A nanobody against the loops of a flavodoxin-like protein

The surface covered by the nanobody was formed mostly by loops of the target, a flavodoxin-like domain-containing protein from Ligilactobacillus agilis. It offered tryptophans for nonpolar packing, an arginine, and a serine- and glycine-rich loop able to donate hydrogen bonds.

Target sequence: MIPMNDRLVIYFSQTKRTEKIANLIGQACKASPYPIQVTVPYSSKDLDWTLPNSRANQEMENPAARPDLKPLKLELTGEPKIFLGYPLWWSQAPRAINTFLDTYDLSGYKLYLFCTSGSSSIDKSVRELSKTYPQLNIQAAHRFANDTTLAQIETWLKSL

Starting nanobody: QLQLQESGPGLVKPSETLSLTCTVSGGSISLRGAIWGWIRQPPGKGLEWIGHIYYGGSTNYNPSLENRVTISVDTSKNQFSLKLSSVTAADTAVYYCAREDLGPDSVLHRGQGTLVTVSS

Folding the sequences together gives this model.
Amino acid sequence: MIPMNDRLVIYFSQTKRTEKIANLIGQACKASPYPIQVTVPYSSKDLDWTLPNSRANQEMENPAARPDLKPLKLELTGEPKIFLGYPLWWSQAPRAINTFLDTYDLSGYKLYLFCTSGSSSIDKSVRELSKTYPQLNIQAAHRFANDTTLAQIETWLKSL
Amino acid sequence: QLQLQESGPGLVKPSETLSLTCTVSGGSISLRGAIWGWIRQPPGKGLEWIGHIYYGGSTNYNPSLENRVTISVDTSKNQFSLKLSSVTAADTAVYYCAREDLGPDSVLHRGQGTLVTVSS
């Protein structure tokens, strides 16, 4: 019998900012976060937004872009609450999030989104994801600053 | 290297308008993908986002302040500004100007901050 978790933390991160927040959420939930990993890693040049043709910029210019992912084994038994985290790329979720949502049907689960950004709101990314995936049951969405503490995360979790 | 420097009066009378300028050096205020913002920290409290202006000119303000806030850009001086009207003692804070890059995982660039006291 596989142990059931009541919370599942999944995240995409390329510069460790979102990973840090996902780890704090995982600590608060006593759940190890699951990283979403692309099959071809992003180089520093791929992430350089000042280069118009960088890989990340090209992916965000194309709503249909779906970077390939390494397989991810999720423990979905027991109907866990699912936390899905991402950095904001051009005010939206990176296209790896779209590949993940295409690949794993989360429509039967309560979904809680979180993002990292300097100051930009999560709201545009939620609207765009909701348009693309109207079947998702998004319960809440939250932006975390880089200096977010475990105590602040615990307060947020209690409000859910 | 990018530098952001706040300037303006450190003392403002209640009911008047707080006016601050951020001078940008080491980068262009018109940079595609940059947003220019104001953040404040009242004494003994956490940081509060005031608002920002996108490189294309559109603005987004904290709903609790939006009736009193104007953020604008002067491209000829490579500056952006904050005007907060009808101030009270609750508006006493350290004010920071900042640049956030809209691209992947960019760092928030923040000025050194300037204390503005609203005298009662």

Residues were numbered sequentially along each chain, without an antibody scheme. At the start, CDR3 supplied most of the interface: Glu100 hydrogen-bonded to the target's Gly118, Ser119 and Ser120, Leu102 paired its backbone with target Trp90, and Pro104 lay among target Leu47, Trp49, Ala56 and Trp89. All structures were computed, and the effect of each swap was inferred from those models rather than measured. Each trial was made on, and compared with, the best design so far, called the parent.

With Pro104Trp, in CDR3, the modelled complex seemed more loosely bound. The proline had fitted among the target's nonpolar side chains, whereas the variant could not be placed reliably. An indole was probably too bulky for that space, and the starting design remained the parent.

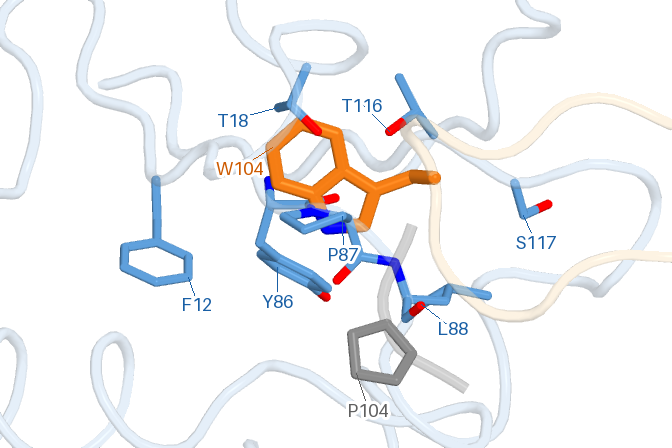
Pro104Trp laid onto the parent's pose near target Phe12, Tyr86 and Leu88, with the old side chain gray, the new one orange and target residues blue. Dashes in these pictures mark polar contacts in a single prediction; a bond that most other predictions lack is treated as absent in the text.

The next trial concerned Ala34Val, in CDR1, which was predicted to help binding. Alanine had made no consistent contact with the target, while valine rested against target Trp49. Its extra methyl groups presumably closed a small gap beside the aromatic ring, and the variant became the parent.

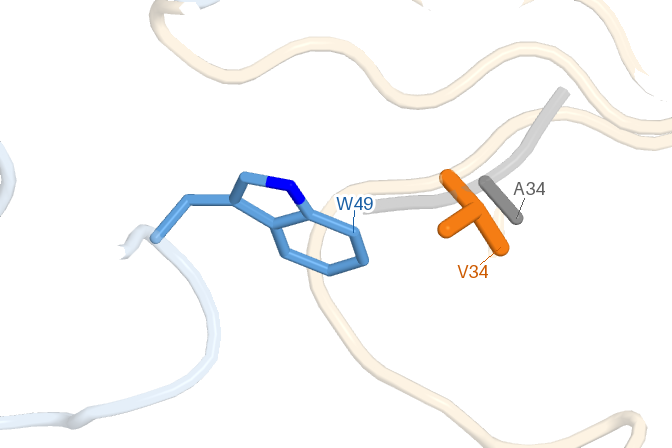
Ala34Val beside target Trp49.

Asp105Gly, in CDR3, registered in the prediction as a probably neutral change. In this parent the aspartate formed a salt bridge with target Arg17, and glycine instead hydrogen-bonded to that arginine through its backbone. The charge pair therefore seemed dispensable, but the swap was not kept.

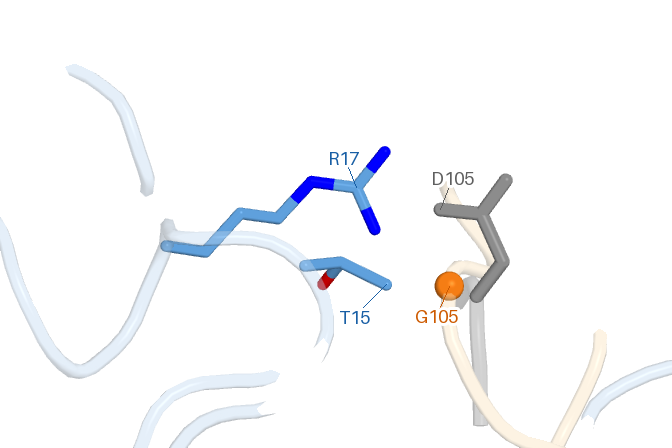
Asp105Gly with target Thr15 and Arg17.

The predicted affinity of the CDR3 variant Gly103Leu came out behind the parent's. Glycine had only grazed target Trp49, Leu88, Trp89 and Trp90. Leucine packed against those tryptophans and target Ala56, but the binder's Pro104 lost its hold on target Ala56, Trp89 and Trp90. The new side chain apparently competed with its neighbour for room, and it was dropped.

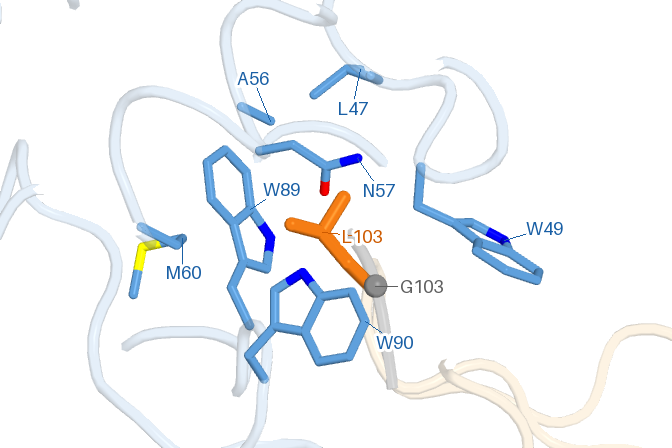
Gly103Leu among target Trp49, Ala56, Trp89 and Trp90.

Computed binding under Val34Gly was severely impaired. The swap removed the CDR1 side chain that had leaned on target Trp49, and no dependable arrangement of the complex emerged. Together, the results for glycine, alanine and valine suggested that this position needed enough nonpolar bulk to reach the indole. Valine stayed.

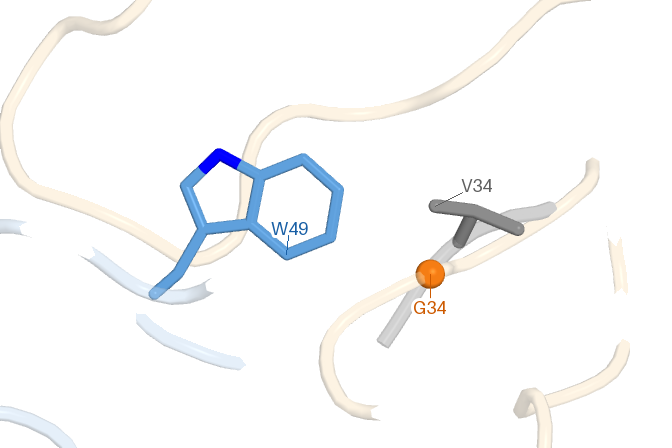
Val34Gly beside target Trp49.

In a word, the predicted effect of Asp105Asn was neutral. The uncharged amide gave up the salt bridge to target Arg17 and settled against target Thr15. As with glycine, losing the negative charge here carried no evident cost, and the parent was unchanged.

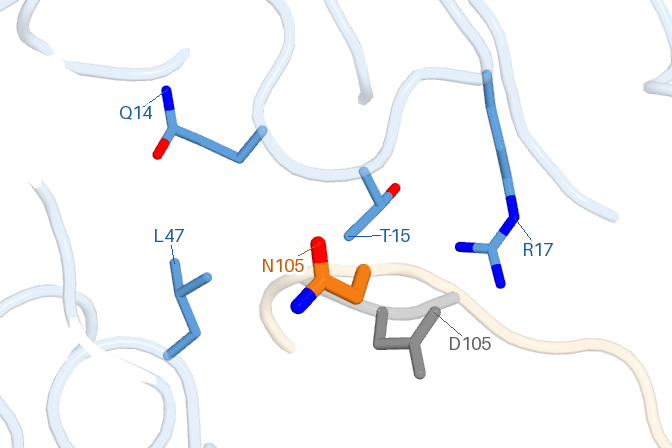
Asp105Asn with target Gln14, Thr15, Arg17 and Leu47.

With Asp105Pro, the modelled complex seemed more tightly bound. Proline exchanged the salt bridge to target Arg17 for packing against target Thr15 and Leu47, although the binder's Pro104 lost touch with that leucine. Elsewhere, His52 in CDR2 gained a hydrogen bond and packing with target Ser119, and Asp101 in CDR3 gained a hydrogen bond to target Trp49. Because proline restricts backbone rotation, it may have held CDR3 in a shape that suited the wider interface. The swap joined Val34 in the parent.

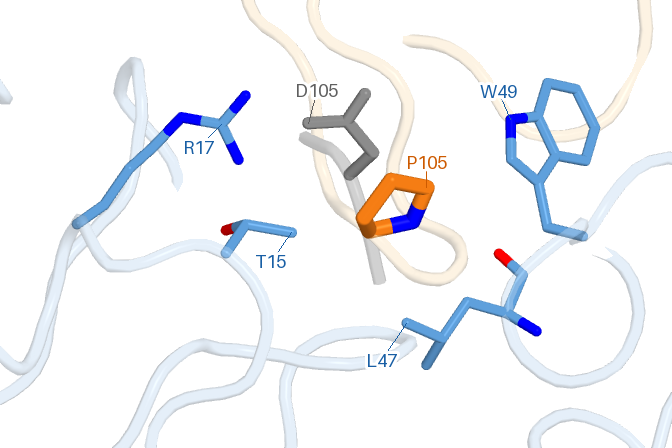
Asp105Pro with target Thr15, Arg17, Leu47 and Trp49.

The following trial concerned Gly103Phe, which was predicted to hurt binding badly. Where glycine had brushed target Trp49 and Trp90, phenylalanine left the nanobody without a credible placement. An aromatic ring can pack well against tryptophan, but here there appeared to be no room for one. The swap was discarded.

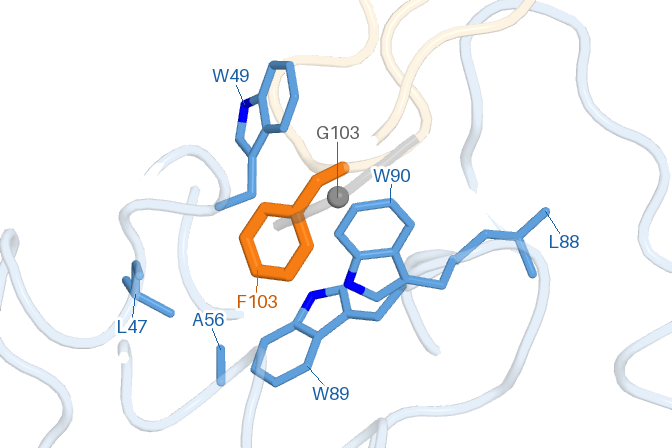
Gly103Phe among target Trp49, Leu88, Trp89 and Trp90.

Gly103Leu, repeated on the parent carrying Pro105, registered in the prediction as probably a much worse binder. Glycine's light contact with target Trp49 and Trp90 gave way to a complex too uncertain to interpret. The penalty exceeded that on the earlier parent, perhaps because a stiffer loop could less easily make way for leucine. Glycine was retained.

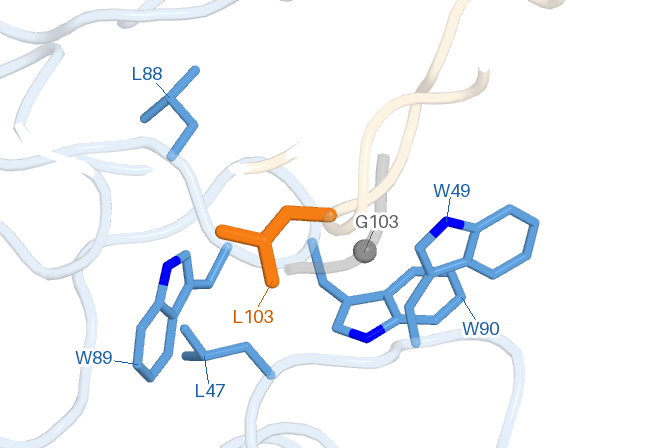
Gly103Leu among target Leu47, Trp49, Trp89 and Trp90.

The predicted affinity of Gly103Trp came out far behind the parent's. The largest side chain, put where glycine had skimmed target Trp49 and Trp90, again yielded no trustworthy pose and was rejected. Every replacement at this position had fared worse, implying that the loop needed either glycine's small size or its unusual backbone freedom.

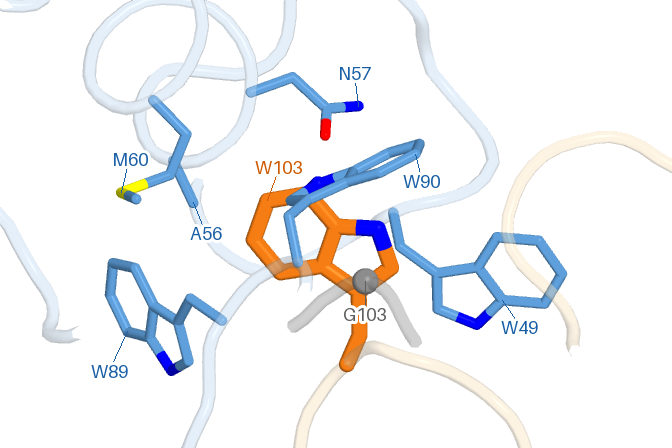
Gly103Trp among target Trp49, Met60, Trp89 and Trp90.

Computed binding under Pro104Ile was impaired. Isoleucine kept the proline's packing against target Ala56, Trp89 and Trp90 and extended it to target Leu47, Trp49 and Asn57, but lost the backbone hydrogen bond with target Trp49. The binder's Gly103 and Ser106 gained backbone bonds to target Trp90 and Leu88, respectively, while its His52 left target Ser119 and its Glu100 lost the bond to target Gly118. The added packing apparently did not repay these losses, so proline stayed.

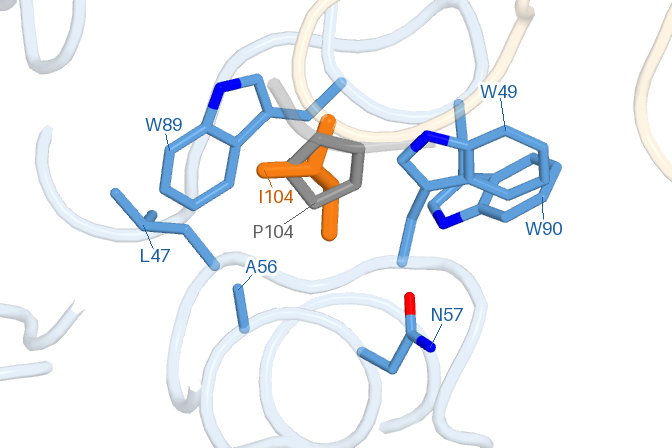
Pro104Ile among target Leu47, Trp49, Ala56, Asn57, Trp89 and Trp90.

Summed up in a word, the prediction for Ser106Asn, in CDR3, was better. Both serine and asparagine hydrogen-bonded to the backbone of target Leu88. The binder's Pro104 regained target Leu47 and lost target Trp90, and its Leu108 parted from target Gly118. These contacts did not clearly explain the gain. Asn106 was carried forward alongside Val34 and Pro105.

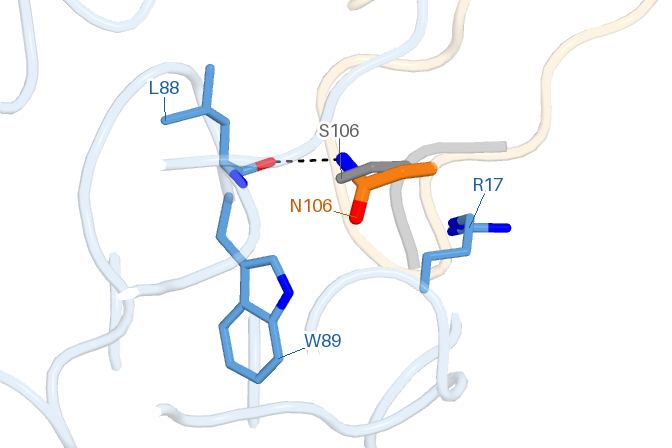
Ser106Asn with target Arg17, Leu88 and Trp89.

With Pro104Glu, the modelled complex seemed much more loosely bound. Proline had nestled against target Leu47, Ala56 and Trp89 and shared a backbone bond with target Trp49, whereas glutamate hydrogen-bonded to target Thr15 and Trp89. The nanobody shifted, and both its His52 and its own framework Trp49 lost contact with target Ser119. A carboxylate seemed ill suited to this largely nonpolar site, and the parent stood.

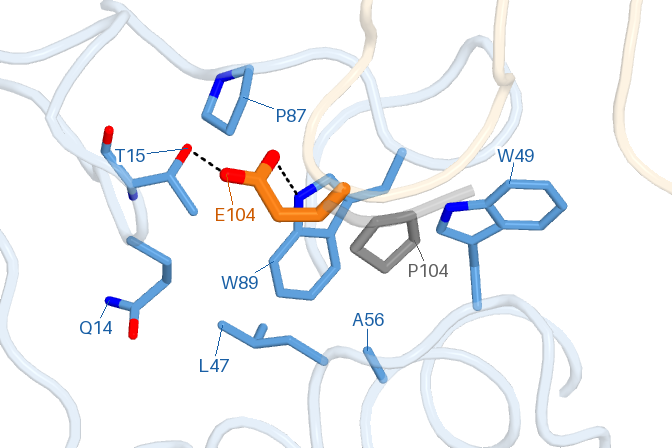
Pro104Glu with target Thr15, Leu47, Trp49, Ala56 and Trp89.

Next came the reversion Pro105Asp, which was predicted to hurt binding greatly. Proline in this parent hydrogen-bonded through its backbone to target Arg17, and aspartate kept that bond while adding one to target Trp49. Despite some new packing elsewhere, the links from binder His52 to target Ser119 and the hydrogen bond from binder Asp101 to target Trp49 disappeared. These had arrived with the proline, supporting the idea that it organised the interface around it. Pro105 was kept.

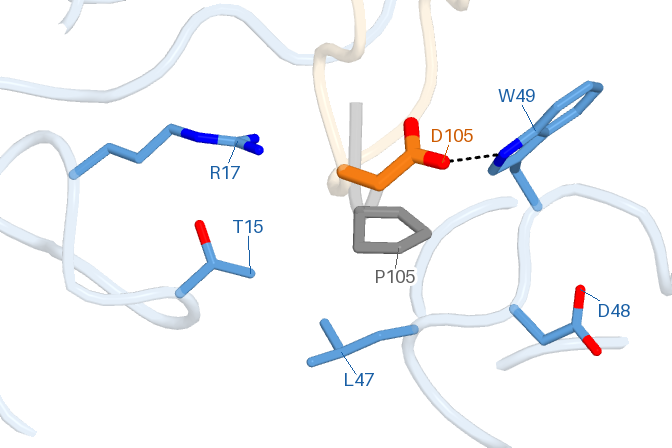
Pro105Asp with target Thr15, Arg17, Asp48 and Trp49.

Arg32His, in CDR1, registered in the prediction as probably neutral. In the starting design the arginine had formed a salt bridge with target Glu61 and lain against target Trp90, but in this parent it made only glancing contact with target Trp49, as did histidine. The position seemed to have become peripheral, and the swap was not adopted.

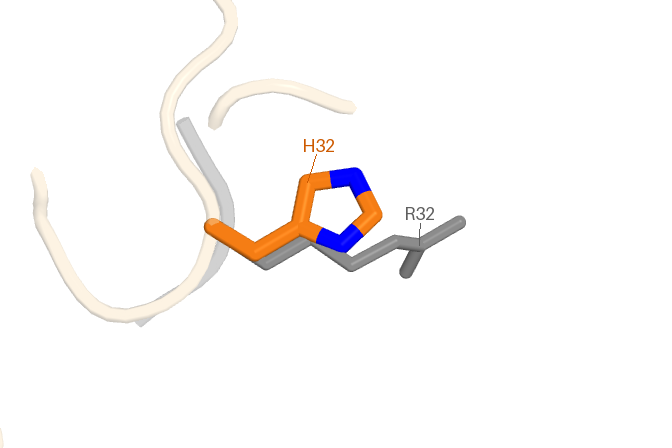
Arg32His, with no target residue close enough to be drawn.

The predicted affinity of Pro105Leu fell far behind the parent's. Leucine preserved the backbone bond to target Arg17 and packed against target Leu47, but the binder's Pro104 lost its backbone pairing with target Trp49. A hydrophobic side chain was thus no substitute for proline, whose advantage more likely lay in its constrained backbone. The parent was retained.

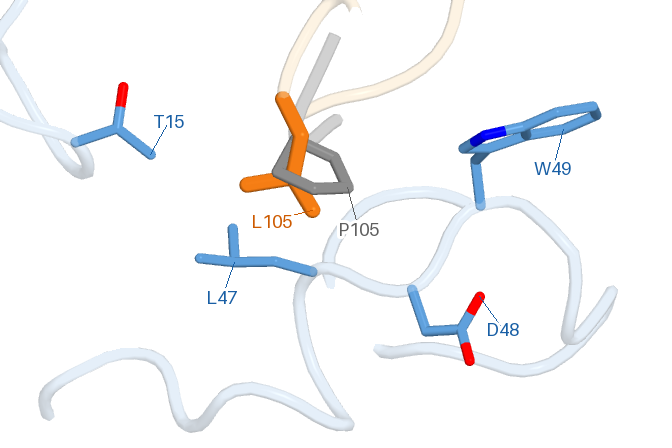
Pro105Leu with target Thr15, Leu47, Asp48 and Trp49.

Computed binding under Glu100Gln, in CDR3, was severely impaired. Glutamate had hydrogen-bonded to the backbone of target Gly118, Ser119 and Ser120 and to both serine hydroxyls, while the glutamine variant could not be positioned with confidence. Glutamine has nearly the same size but lacks the charge and replaces an acceptor oxygen with a donor group. This donor-rich loop therefore probably required a carboxylate, and the swap was rejected.

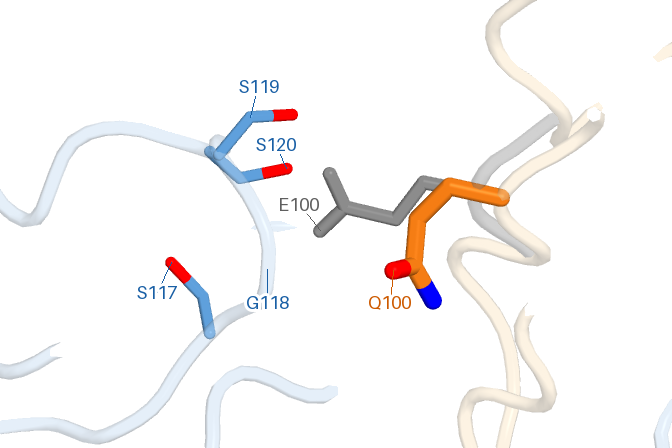
Glu100Gln beside target Ser117, Gly118, Ser119 and Ser120.

The best design overall was Ala34Val+Asp105Pro+Ser106Asn. It was predicted to bind far better than the starting nanobody, and its interface was modelled with confidence.

Final nanobody: QLQLQESGPGLVKPSETLSLTCTVSGGSISLRGVIWGWIRQPPGKGLEWIGHIYYGGSTNYNPSLENRVTISVDTSKNQFSLKLSSVTAADTAVYYCAREDLGPPNVLHRGQGTLVTVSS

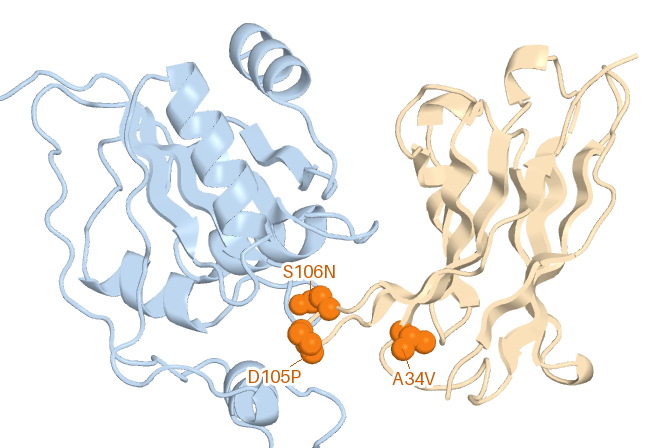
The whole final complex, with the target pale blue, the nanobody pale orange and the side chains that differ from the start as orange spheres.

Taken together, the predictions favored a binder that met the target's serine-rich loop with a carboxylate and its tryptophans with a compact, constrained CDR3. Binder Glu100 supplied the carboxylate, supported at target Ser119 by the binder's His52 and framework Trp49. The target's own Trp49 was covered by binder Leu31, Asp101 and Val34, the last of which outperformed smaller residues, while binder Leu102 lay along target Trp90. Further along CDR3, the models preferred glycine at 103, proline at 104 against target Leu47, Ala56 and Trp89, a second proline at 105, and asparagine at 106 facing the backbone of target Leu88. Binder position 32 accepted either arginine or histidine. The changes to avoid, on these predictions, were neutralising Glu100, removing the side chain at 34, adding bulk at 103, and replacing either proline with a larger or charged residue, even one that made new contacts of its own.